Designing a helical minibinder against the ribosomal silencing factor RsfS

This site on RsfS, the ribosomal silencing factor from Lentisphaerota, posed a problem of mixed chemistry. Aromatic and aliphatic side chains lay among charged residues and loops with exposed backbone, so a binder had to cover nonpolar surface while satisfying the polar groups beside it. All structures were computed, and each effect on binding was a call based on how a prediction model rated the interface, with nothing measured.

Target sequence: MTASDLITQDPEALAHRCVEVCLEHKAVDILLFDVREKSILADFYLVCSGTSMPHIRALASGIRSAMLEEGLRPRGQDGEPDSRWIVLDYGVLMVHILDPERRGFYGLEQLWDDRKIVYRSDSAES

Starting binder sequence: SVEEVLRRAVEKLRDLLERAREVAERNGGLSKEEQEGLINEAKMIIMFYMNRLEEVLEEEEEEQQ

The predicted pose of the binder on its target:
């Protein structure tokens, strides 16, 4: 069994791989929630931001490419390529990529208890 | 179009409901935590499609200018 097979059988490992991709593509405000106790749909939710539509598109593309290297295609994808909010559905992992304005307006990440956060990126200035 | 966005929103809410029914049947009901999760996930779907509706409206306004 290869490392790729272990990642696909381990939802937490898959989720953290996506965090690594977000970091590589300089996503802003990365949050990973372990929602296995509550969620009807997924084991993990990843929320992150891009600062422009091209940045959001690059994040989505980077995640899709990394997951394909692991042999995974999204079960579903929502949002147009030019949208300010894209959702990638990998079953056990739901990925939300949206700009900070949408994120602040809708309060998406406030739906989950802060105690469910298992990864949070630094807000360090560059 | 607005109609297409609303149709997709309804489809996603139906999918969520069907998944909740499957979980409830398997577990003999939804736990309190699962009921809260269902509400949260319904809210996320609604928020996402509210955003899509705003984007469609903006696109139509730009085409009219």
């Amino acid at each position: 069994m290869t490392a790729s097979d272990l990642i696909t059988q381990d939802p937490e490992a898959l989720a953290h791989r996506c965090v690594e991709v977000c970091l590589e593509h300089k996503a802003v405000d990365i949050l990973l929630f372990d929602v296995r106790e509550k969620s009807i749909l997924a084991d993990f939710y990843l929320v992150c931001s891009g600062t422009s539509m091209p940045h959001i598109r690059a994040l989505a593309s980077g995640i899709r490419s990394a997951m394909l290297e692991e042999g995974l295609r999204p079960r579903g994808q929502d949002g147009e390529p030019d949208s300010r909010w894209i959702v990638l559905d990998y079953g056990v992992l739901m990925v939300h990529i949206l700009d900070p304005e949408r994120r602040g307006f809708y309060g998406l990440e406030q739906l989950w208890d802060d105690r469910k956060i298992v990864y949070r990126s630094d807000s360090a200035e560059s | 179009s607005v109609e297409e966005v609303l149709r997709r929103a309804v489809e996603k809410l139906r999918d969520l409901l069907e998944r909740a029914r499957e979980v409830a049947e398997r577990n003999g009901g939804l736990s309190k935590e699962e009921q809260e999760g269902l509400i949260n996930e319904a809210k996320m779907i609604i928020m996402f499609y509210m955003n899509r509706l705003e984007e469609v409206l903006e696109e139509e306004e730009e085409e009219q200018q």

The 65-residue binder lay against the target mainly through its second helix, with support from its first. Each round made substitutions in the template, the best binder so far, and was compared with it.

Round 1 changed Leu16 to Met and Asn40 to Leu. Leu16 had rested on the target's Ile40 and Leu41, while Asn40 had touched target Leu111 and Trp112 and hydrogen-bonded to the Leu111 backbone. The pair was predicted to be neutral and was not kept. Leu40 retained the packing without the bond, Met16 reached only target Leu41, and binder Glu41 lost its backbone bonds to the target. Added nonpolar contact may have offset these losses.

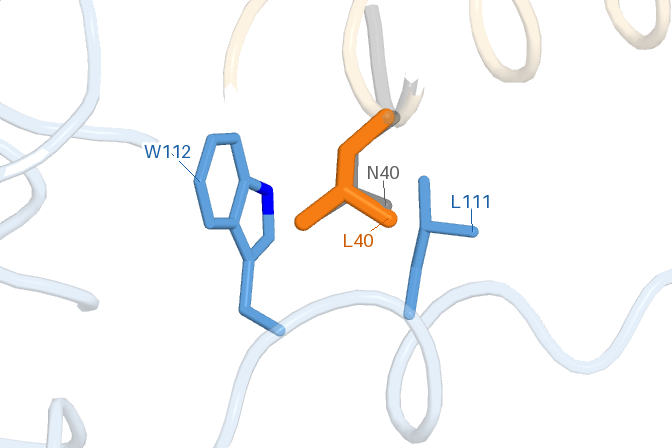
Asn40 to Leu beside target Leu111 and Trp112, with the old side chain gray, the new one orange and target residues blue. In every panel, a dashed line is a polar contact in that particular model; some don't hold up in repeat predictions, and the text doesn't count them.

Round 2 changed Glu33 to Asp and Met44 to Leu. Glu33 had touched the target's Lys38, and Met44 had sat among its Tyr45, Leu108, Leu111 and Trp112. The modelled interface improved, and this became the template. Asp33 stayed against Lys38, while Leu44 exchanged Trp112 for target Trp85 and His96. The branched side chain plausibly suited this hydrophobic pocket, but the gain could have come from either substitution.

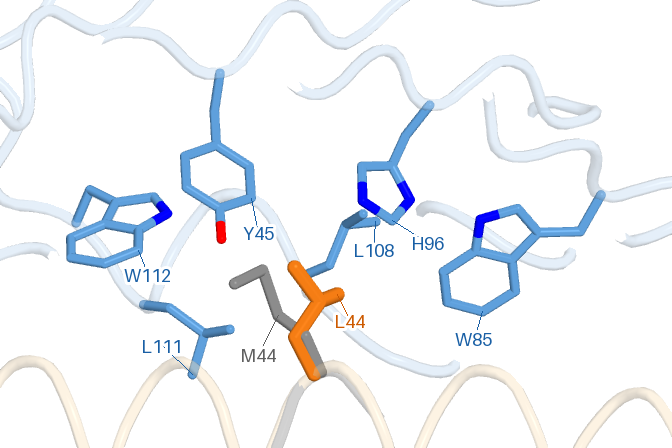
Met44 to Leu among target Tyr45, Trp85, His96, Leu108, Leu111 and Trp112.

Round 3 combined Leu16 to Met, Glu36 to Ile and Gly37 to Arg. Leu16 had packed against target Leu41, Glu36 had formed a salt bridge with target Lys38, and Gly37 had only grazed the surface. The set was predicted to be deleterious. Arg37 bonded to the backbone of target Val35 and Ala42, but Met16 and Ile36 made no stable contact, and binder Arg19 lost its bond to the target's Ile40 backbone. The new bonds apparently did not repay the losses.

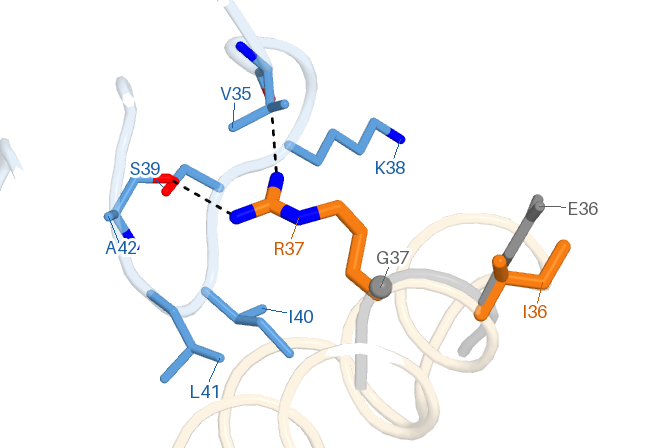
Gly37 to Arg and Glu36 to Ile near target Val35, Lys38 and Ala42.

Round 4 changed Ala20, which lay just within reach of the target's Ile40, to Lys. The modelled interface deteriorated. Lysine added no real contact, and binder Glu41 lost its bond to the backbone of target Leu41. A long, charged side chain may have disturbed the fit of the neighboring target loop.

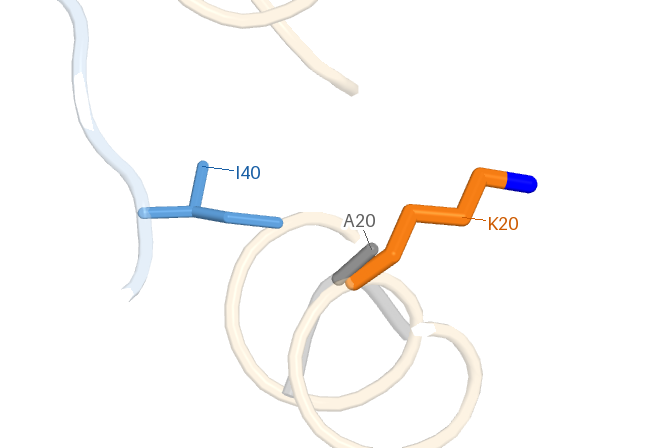
Ala20 to Lys beside target Ile40.

In round 5, Phe48 to Gln replaced a ring that had lain against the target's Asp78, Trp85 and Val87. The prediction was deleterious. Gln48 still reached Trp85 and Val87, and binder Lys12 gained a salt bridge to Asp78, but an amide was probably poor cover for this largely nonpolar patch.

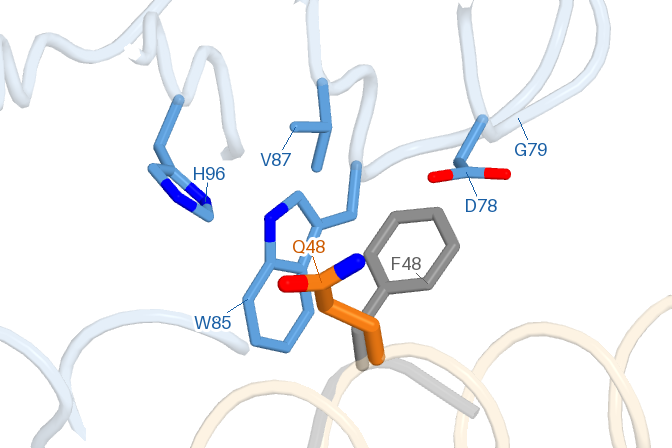
Phe48 to Gln near target Asp78, Trp85 and Val87.

Round 6 changed Glu41 to Met. The glutamate had hydrogen-bonded to the target's Ser39 and Tyr45 and to the backbone of its Ile40 and Leu41, while also touching its Trp112. The modelled interface deteriorated sharply. Met41 merely packed against target Leu41 and Tyr45. Methionine has similar reach, so the likely loss was the carboxylate, which can accept bonds from hydroxyls and backbone amides together.

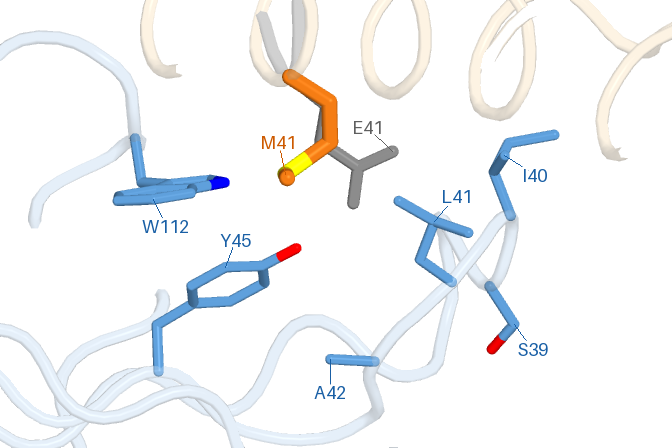
Glu41 to Met near target Ser39, Ile40, Leu41 and Tyr45.

Round 7 changed Lys43, which had leaned on the target's Leu111, to Leu. This was predicted to be beneficial and joined Asp33 and Leu44 in the template. Leu43 touched the same partner, probably offering it a better nonpolar surface without placing a charge nearby. The gain came even though binder Asp33 now sat close to the like-charged target Glu37.

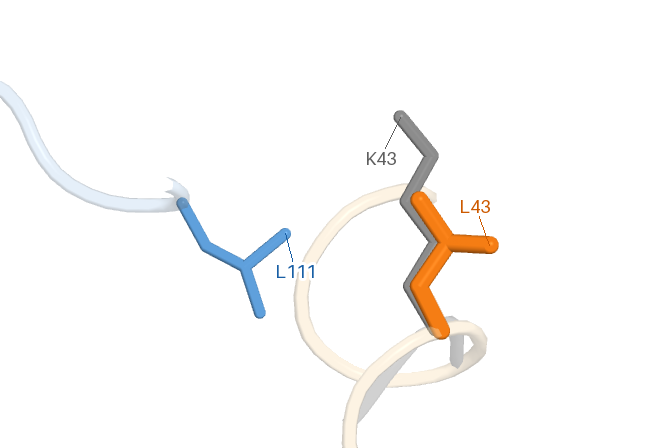
Lys43 to Leu beside target Leu111.

Round 8 paired Leu44 to Met with Asn51 to Phe. Leu44 had filled the pocket by target Tyr45, and Asn51 had touched target Trp85, Arg102 and Tyr106, hydrogen-bonding to the latter two. The modelled interface deteriorated. Met44 traded Trp85 for target Trp112. Phe51 added contact with target Arg84 but could not make the bond to Arg102, which also lost its salt bridge with binder Glu55. Depriving that arginine of polar partners may have contributed.

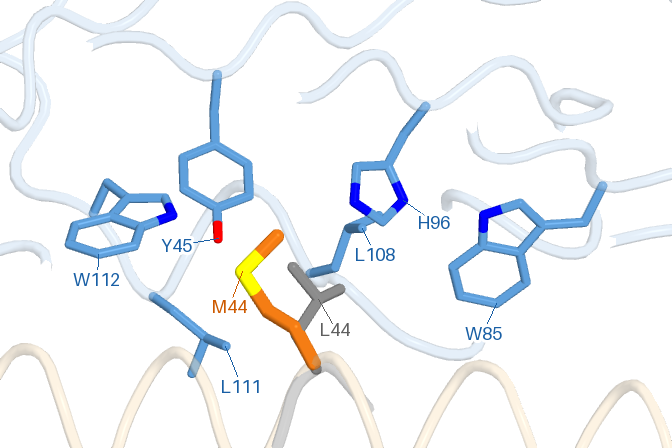
Leu44 to Met among target Tyr45, Trp85, His96, Leu108, Leu111 and Trp112.

Round 9 changed Glu36 to Asn and Glu41 to Leu, at the salt bridge to target Lys38 and the bond network around target Ser39. The pair was predicted to be strongly deleterious. The binder could no longer be placed reliably, leaving no contacts to interpret. Given round 6, losing Glu41 was the likelier cause.

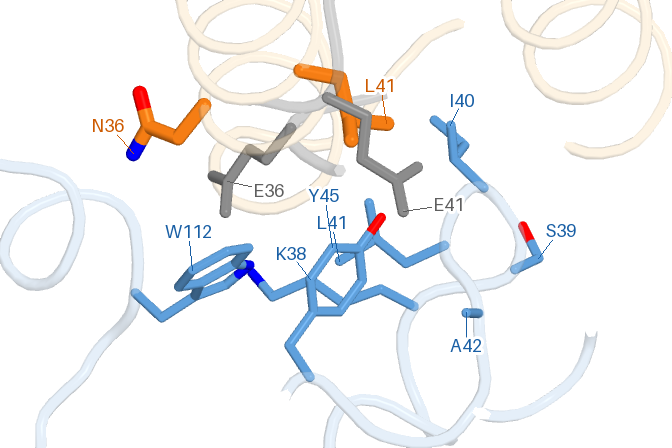
Glu41 to Leu and Glu36 to Asn near target Lys38, Ser39 and Tyr45.

Round 10 brought together Ala20 to Leu, Asp33 to Asn and Leu43 to Gly. The old residues had touched the target's Ile40, Lys38 and Leu111, respectively. The modelled interface deteriorated markedly. Asn33 kept its contact and removed the like-charge pairing with target Glu37, but Leu20 scarcely met its partner and Gly43 had no lasting contact. Glycine both uncovered Leu111 and tends to destabilize helices, making it a plausible, though unisolated, cause.

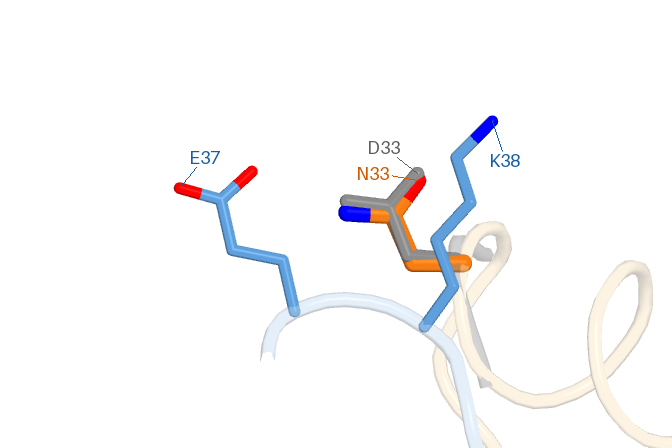
Asp33 to Asn near target Glu37 and Lys38.

Round 11 changed Glu36 to Lys, Gly37 to Tyr and Leu44 to Lys. Glu36 had paired with target Lys38, Gly37 had skimmed target Lys38 and Trp112, and Leu44 had occupied the hydrophobic pocket. The prediction was strongly deleterious, and no dependable binding geometry emerged. Charge repulsion at 36, crowding at 37 and a buried charge at 44 were all possible reasons.

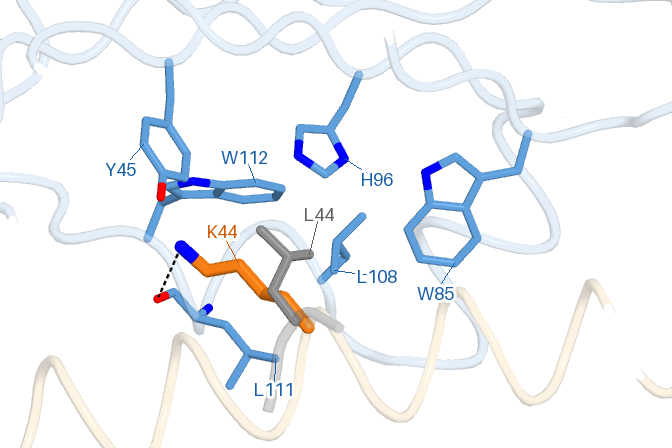
Leu44 to Lys among target Tyr45, Trp85, His96, Leu108 and Leu111.

Round 12 changed only Leu44, to Gln, where leucine had contacted the target's Tyr45, Trp85, His96, Leu108 and Leu111. The modelled interface deteriorated. Gln44 hydrogen-bonded to Tyr45 and His96 but let go of Trp85 and Leu111. The pocket appeared to value nonpolar filling above added hydrogen bonds.

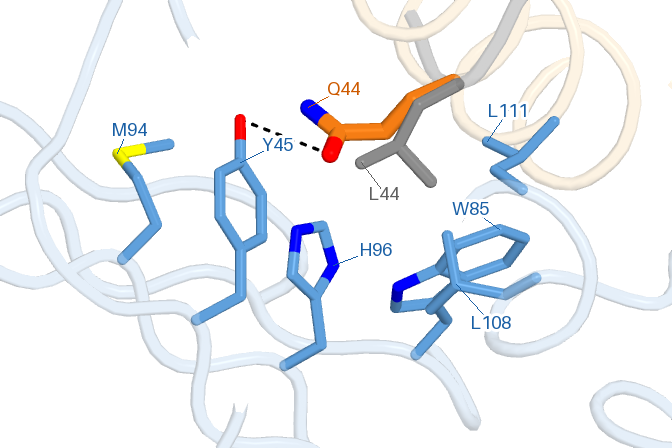
Leu44 to Gln near target Tyr45, Trp85, His96 and Leu111.

Round 13 made Leu44 to Met alone, in that same pocket. It was predicted to be neutral, and the template stood. Met44 gave up target Trp85 and Leu108 and picked up target Trp112, so either hydrophobic side chain seemed adequate. This pointed to Phe51 as the liability in round 8 and suggested that Asp33 had mattered in round 2.

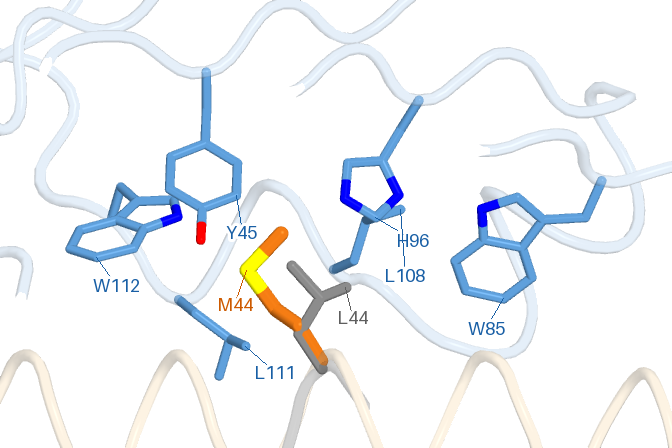
Leu44 to Met near target Tyr45, Trp85, Leu108 and Trp112.

Round 14 combined Glu34 to Gln, Leu44 to Met and Asn51 to Gln. Glu34 had hovered near target Glu37, Lys38 and Ile40, Leu44 had sat in its pocket, and Asn51 had bonded to target Arg102 and Tyr106. The modelled interface was essentially unchanged, and none was kept. Gln34 remained peripheral and Met44 again reached target Trp112. Arg102 lost its bonds to binder positions 51 and 55, as in round 8, but Gln51 added a bond to Tyr106, perhaps compensating as phenylalanine could not.

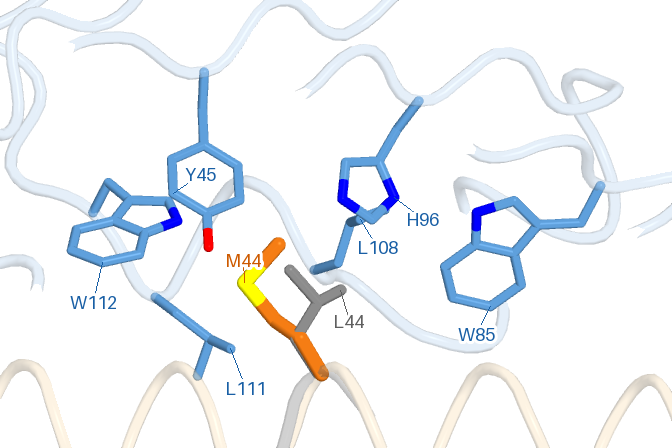
Leu44 to Met among target Tyr45, His96, Leu108, Leu111 and Trp112.

Round 15 changed Ala20 to Leu, Asp33 to Glu and Glu55 to Val. Ala20 had touched target Ile40 and Asp33 target Lys38. Glu55 had bonded to the target's Ser83 and Arg84 backbone and formed a salt bridge with its Arg102. The set was predicted to be strongly deleterious. Glu33 still met Lys38, but Val55 only rested on Ser83, Leu20 lost contact, and binder Glu41 lost a backbone bond. Both the missing carboxylate at 55 and the bulk at 20 may have hurt.

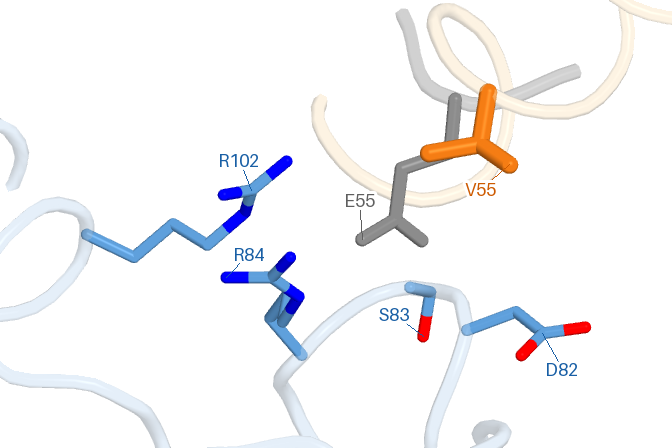
Glu55 to Val near target Ser83, Arg84 and Arg102.

Round 16 made Asn40 to Val, Tyr49 to Phe and Glu55 to Gln. The old side chains had bonded, respectively, to the target's Leu111 backbone, its Asp78, and its Ser83, Arg84 and Arg102. The modelled interface deteriorated. Val40 kept its packing, Phe49 hardly reached Asp78, and Gln55 bonded to the backbone of target Asp82 instead. The combined loss of polar contacts was a likely cause, with no single substitution isolated.

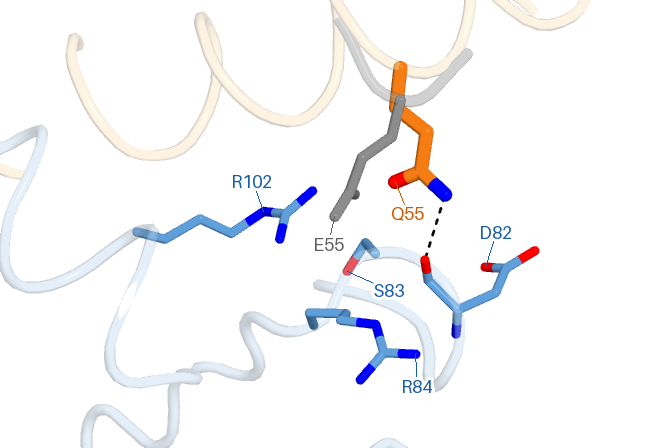
Glu55 to Gln near target Asp82, Ser83, Arg84 and Arg102.

Round 17 changed Glu34 to Phe, Asn40 to Ile and Leu44 to Met. Glu34 had made only glancing contact, Asn40 had touched target Leu111 and Trp112, and Leu44 had filled the pocket. The set was predicted to be beneficial and became the template. Phe34 lay across the target's Lys38, Ser39 and Ile40, binder Ile40 retained the packing on Leu111 and Trp112, and Met44 reached Trp112. Binder Asp33 also no longer sat close to target Glu37. Since Met44 alone had been neutral, the gain probably involved nonpolar coverage at 34, 40 or both.

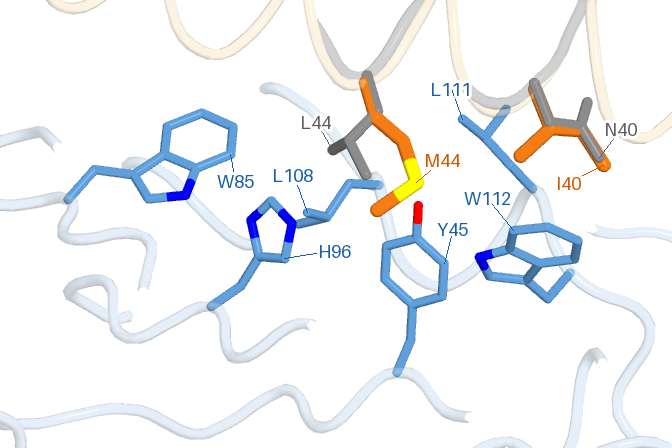
Leu44 to Met and Asn40 to Ile near target Tyr45, Leu108, Leu111 and Trp112.

Round 18 changed Phe48, still against the target's Asp78, Trp85 and Val87, to Ala. The modelled interface deteriorated. Ala48 reached only Trp85, and contacts gained elsewhere did not make up the difference. Together with round 5, this suggested that the patch needed both size and nonpolar character.

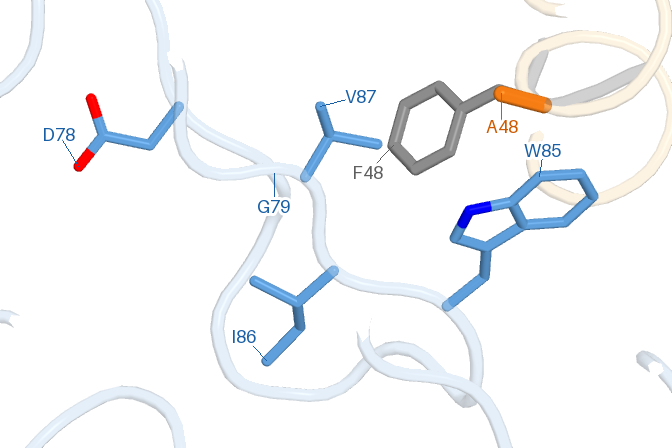
Phe48 to Ala near target Asp78, Trp85 and Val87.

Round 19 combined Glu41 to His, Met50 to Gln and Asn51 to Leu. Glu41 had held its network around target Ser39, Met50 had brushed target Tyr106, and Asn51 had bonded to target Arg102. The prediction was strongly deleterious, with the binder's position too uncertain to assign contacts. Histidine probably could not stand in for the carboxylate, though the other substitutions may have contributed.

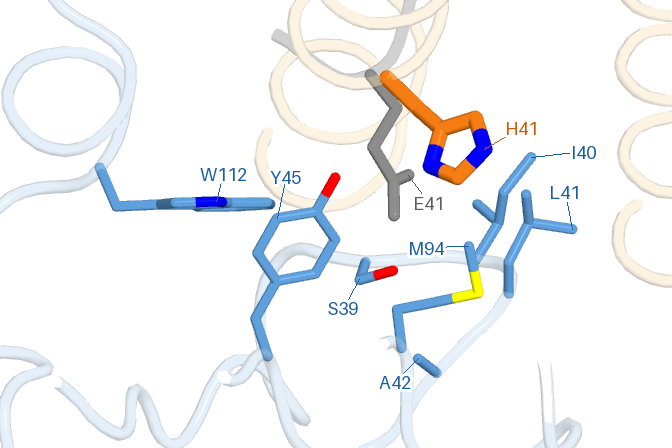
Glu41 to His near target Ser39, Ile40, Leu41 and Tyr45.

The best design was the template from round 17, whose interface was confidently modelled and predicted to be far better than the start. It carried Glu33 to Asp, Glu34 to Phe, Asn40 to Ile and Lys43 to Leu, with position 44 back at Met.

Final binder sequence: SVEEVLRRAVEKLRDLLERAREVAERNGGLSKDFQEGLIIEALMIIMFYMNRLEEVLEEEEEEQQ

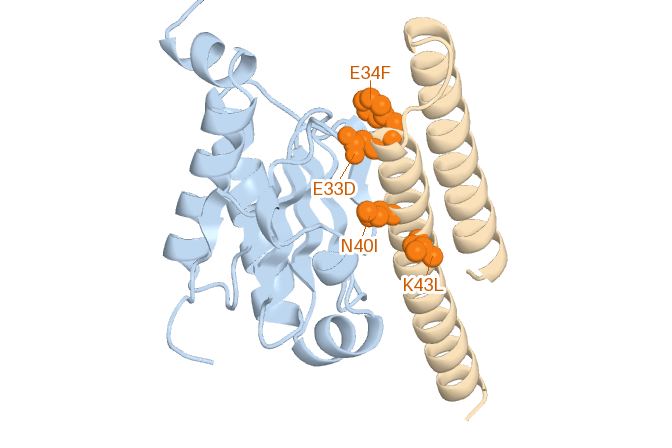
The whole final complex, with the target pale blue, the binder pale orange and side chains that differ from the start as orange spheres.

The predictions favored a polar anchor beside a hydrophobic core. The anchor was binder Glu41, bonded to the target's Ser39, Tyr45 and nearby loop backbone, and every design that replaced it fared far worse. The core called for Leu or Met at 44 in the pocket by target Tyr45, a large nonpolar ring at 48 over target Trp85 and Val87, and Leu at 43 against target Leu111. Phe34 and Ile40 on the binder were favored as a pair, with their separate shares unknown.

Evidence at the rim came mostly from combined substitutions. It favored keeping Glu36 for target Lys38, Tyr49 for target Asp78, an amide at 51 near target Tyr106, and Glu55 for target Ser83 and Arg102. The predictions argued against bulk at binder positions 20 and 37, glycine at 43, and polar side chains at 44 or 48, even where these formed new hydrogen bonds.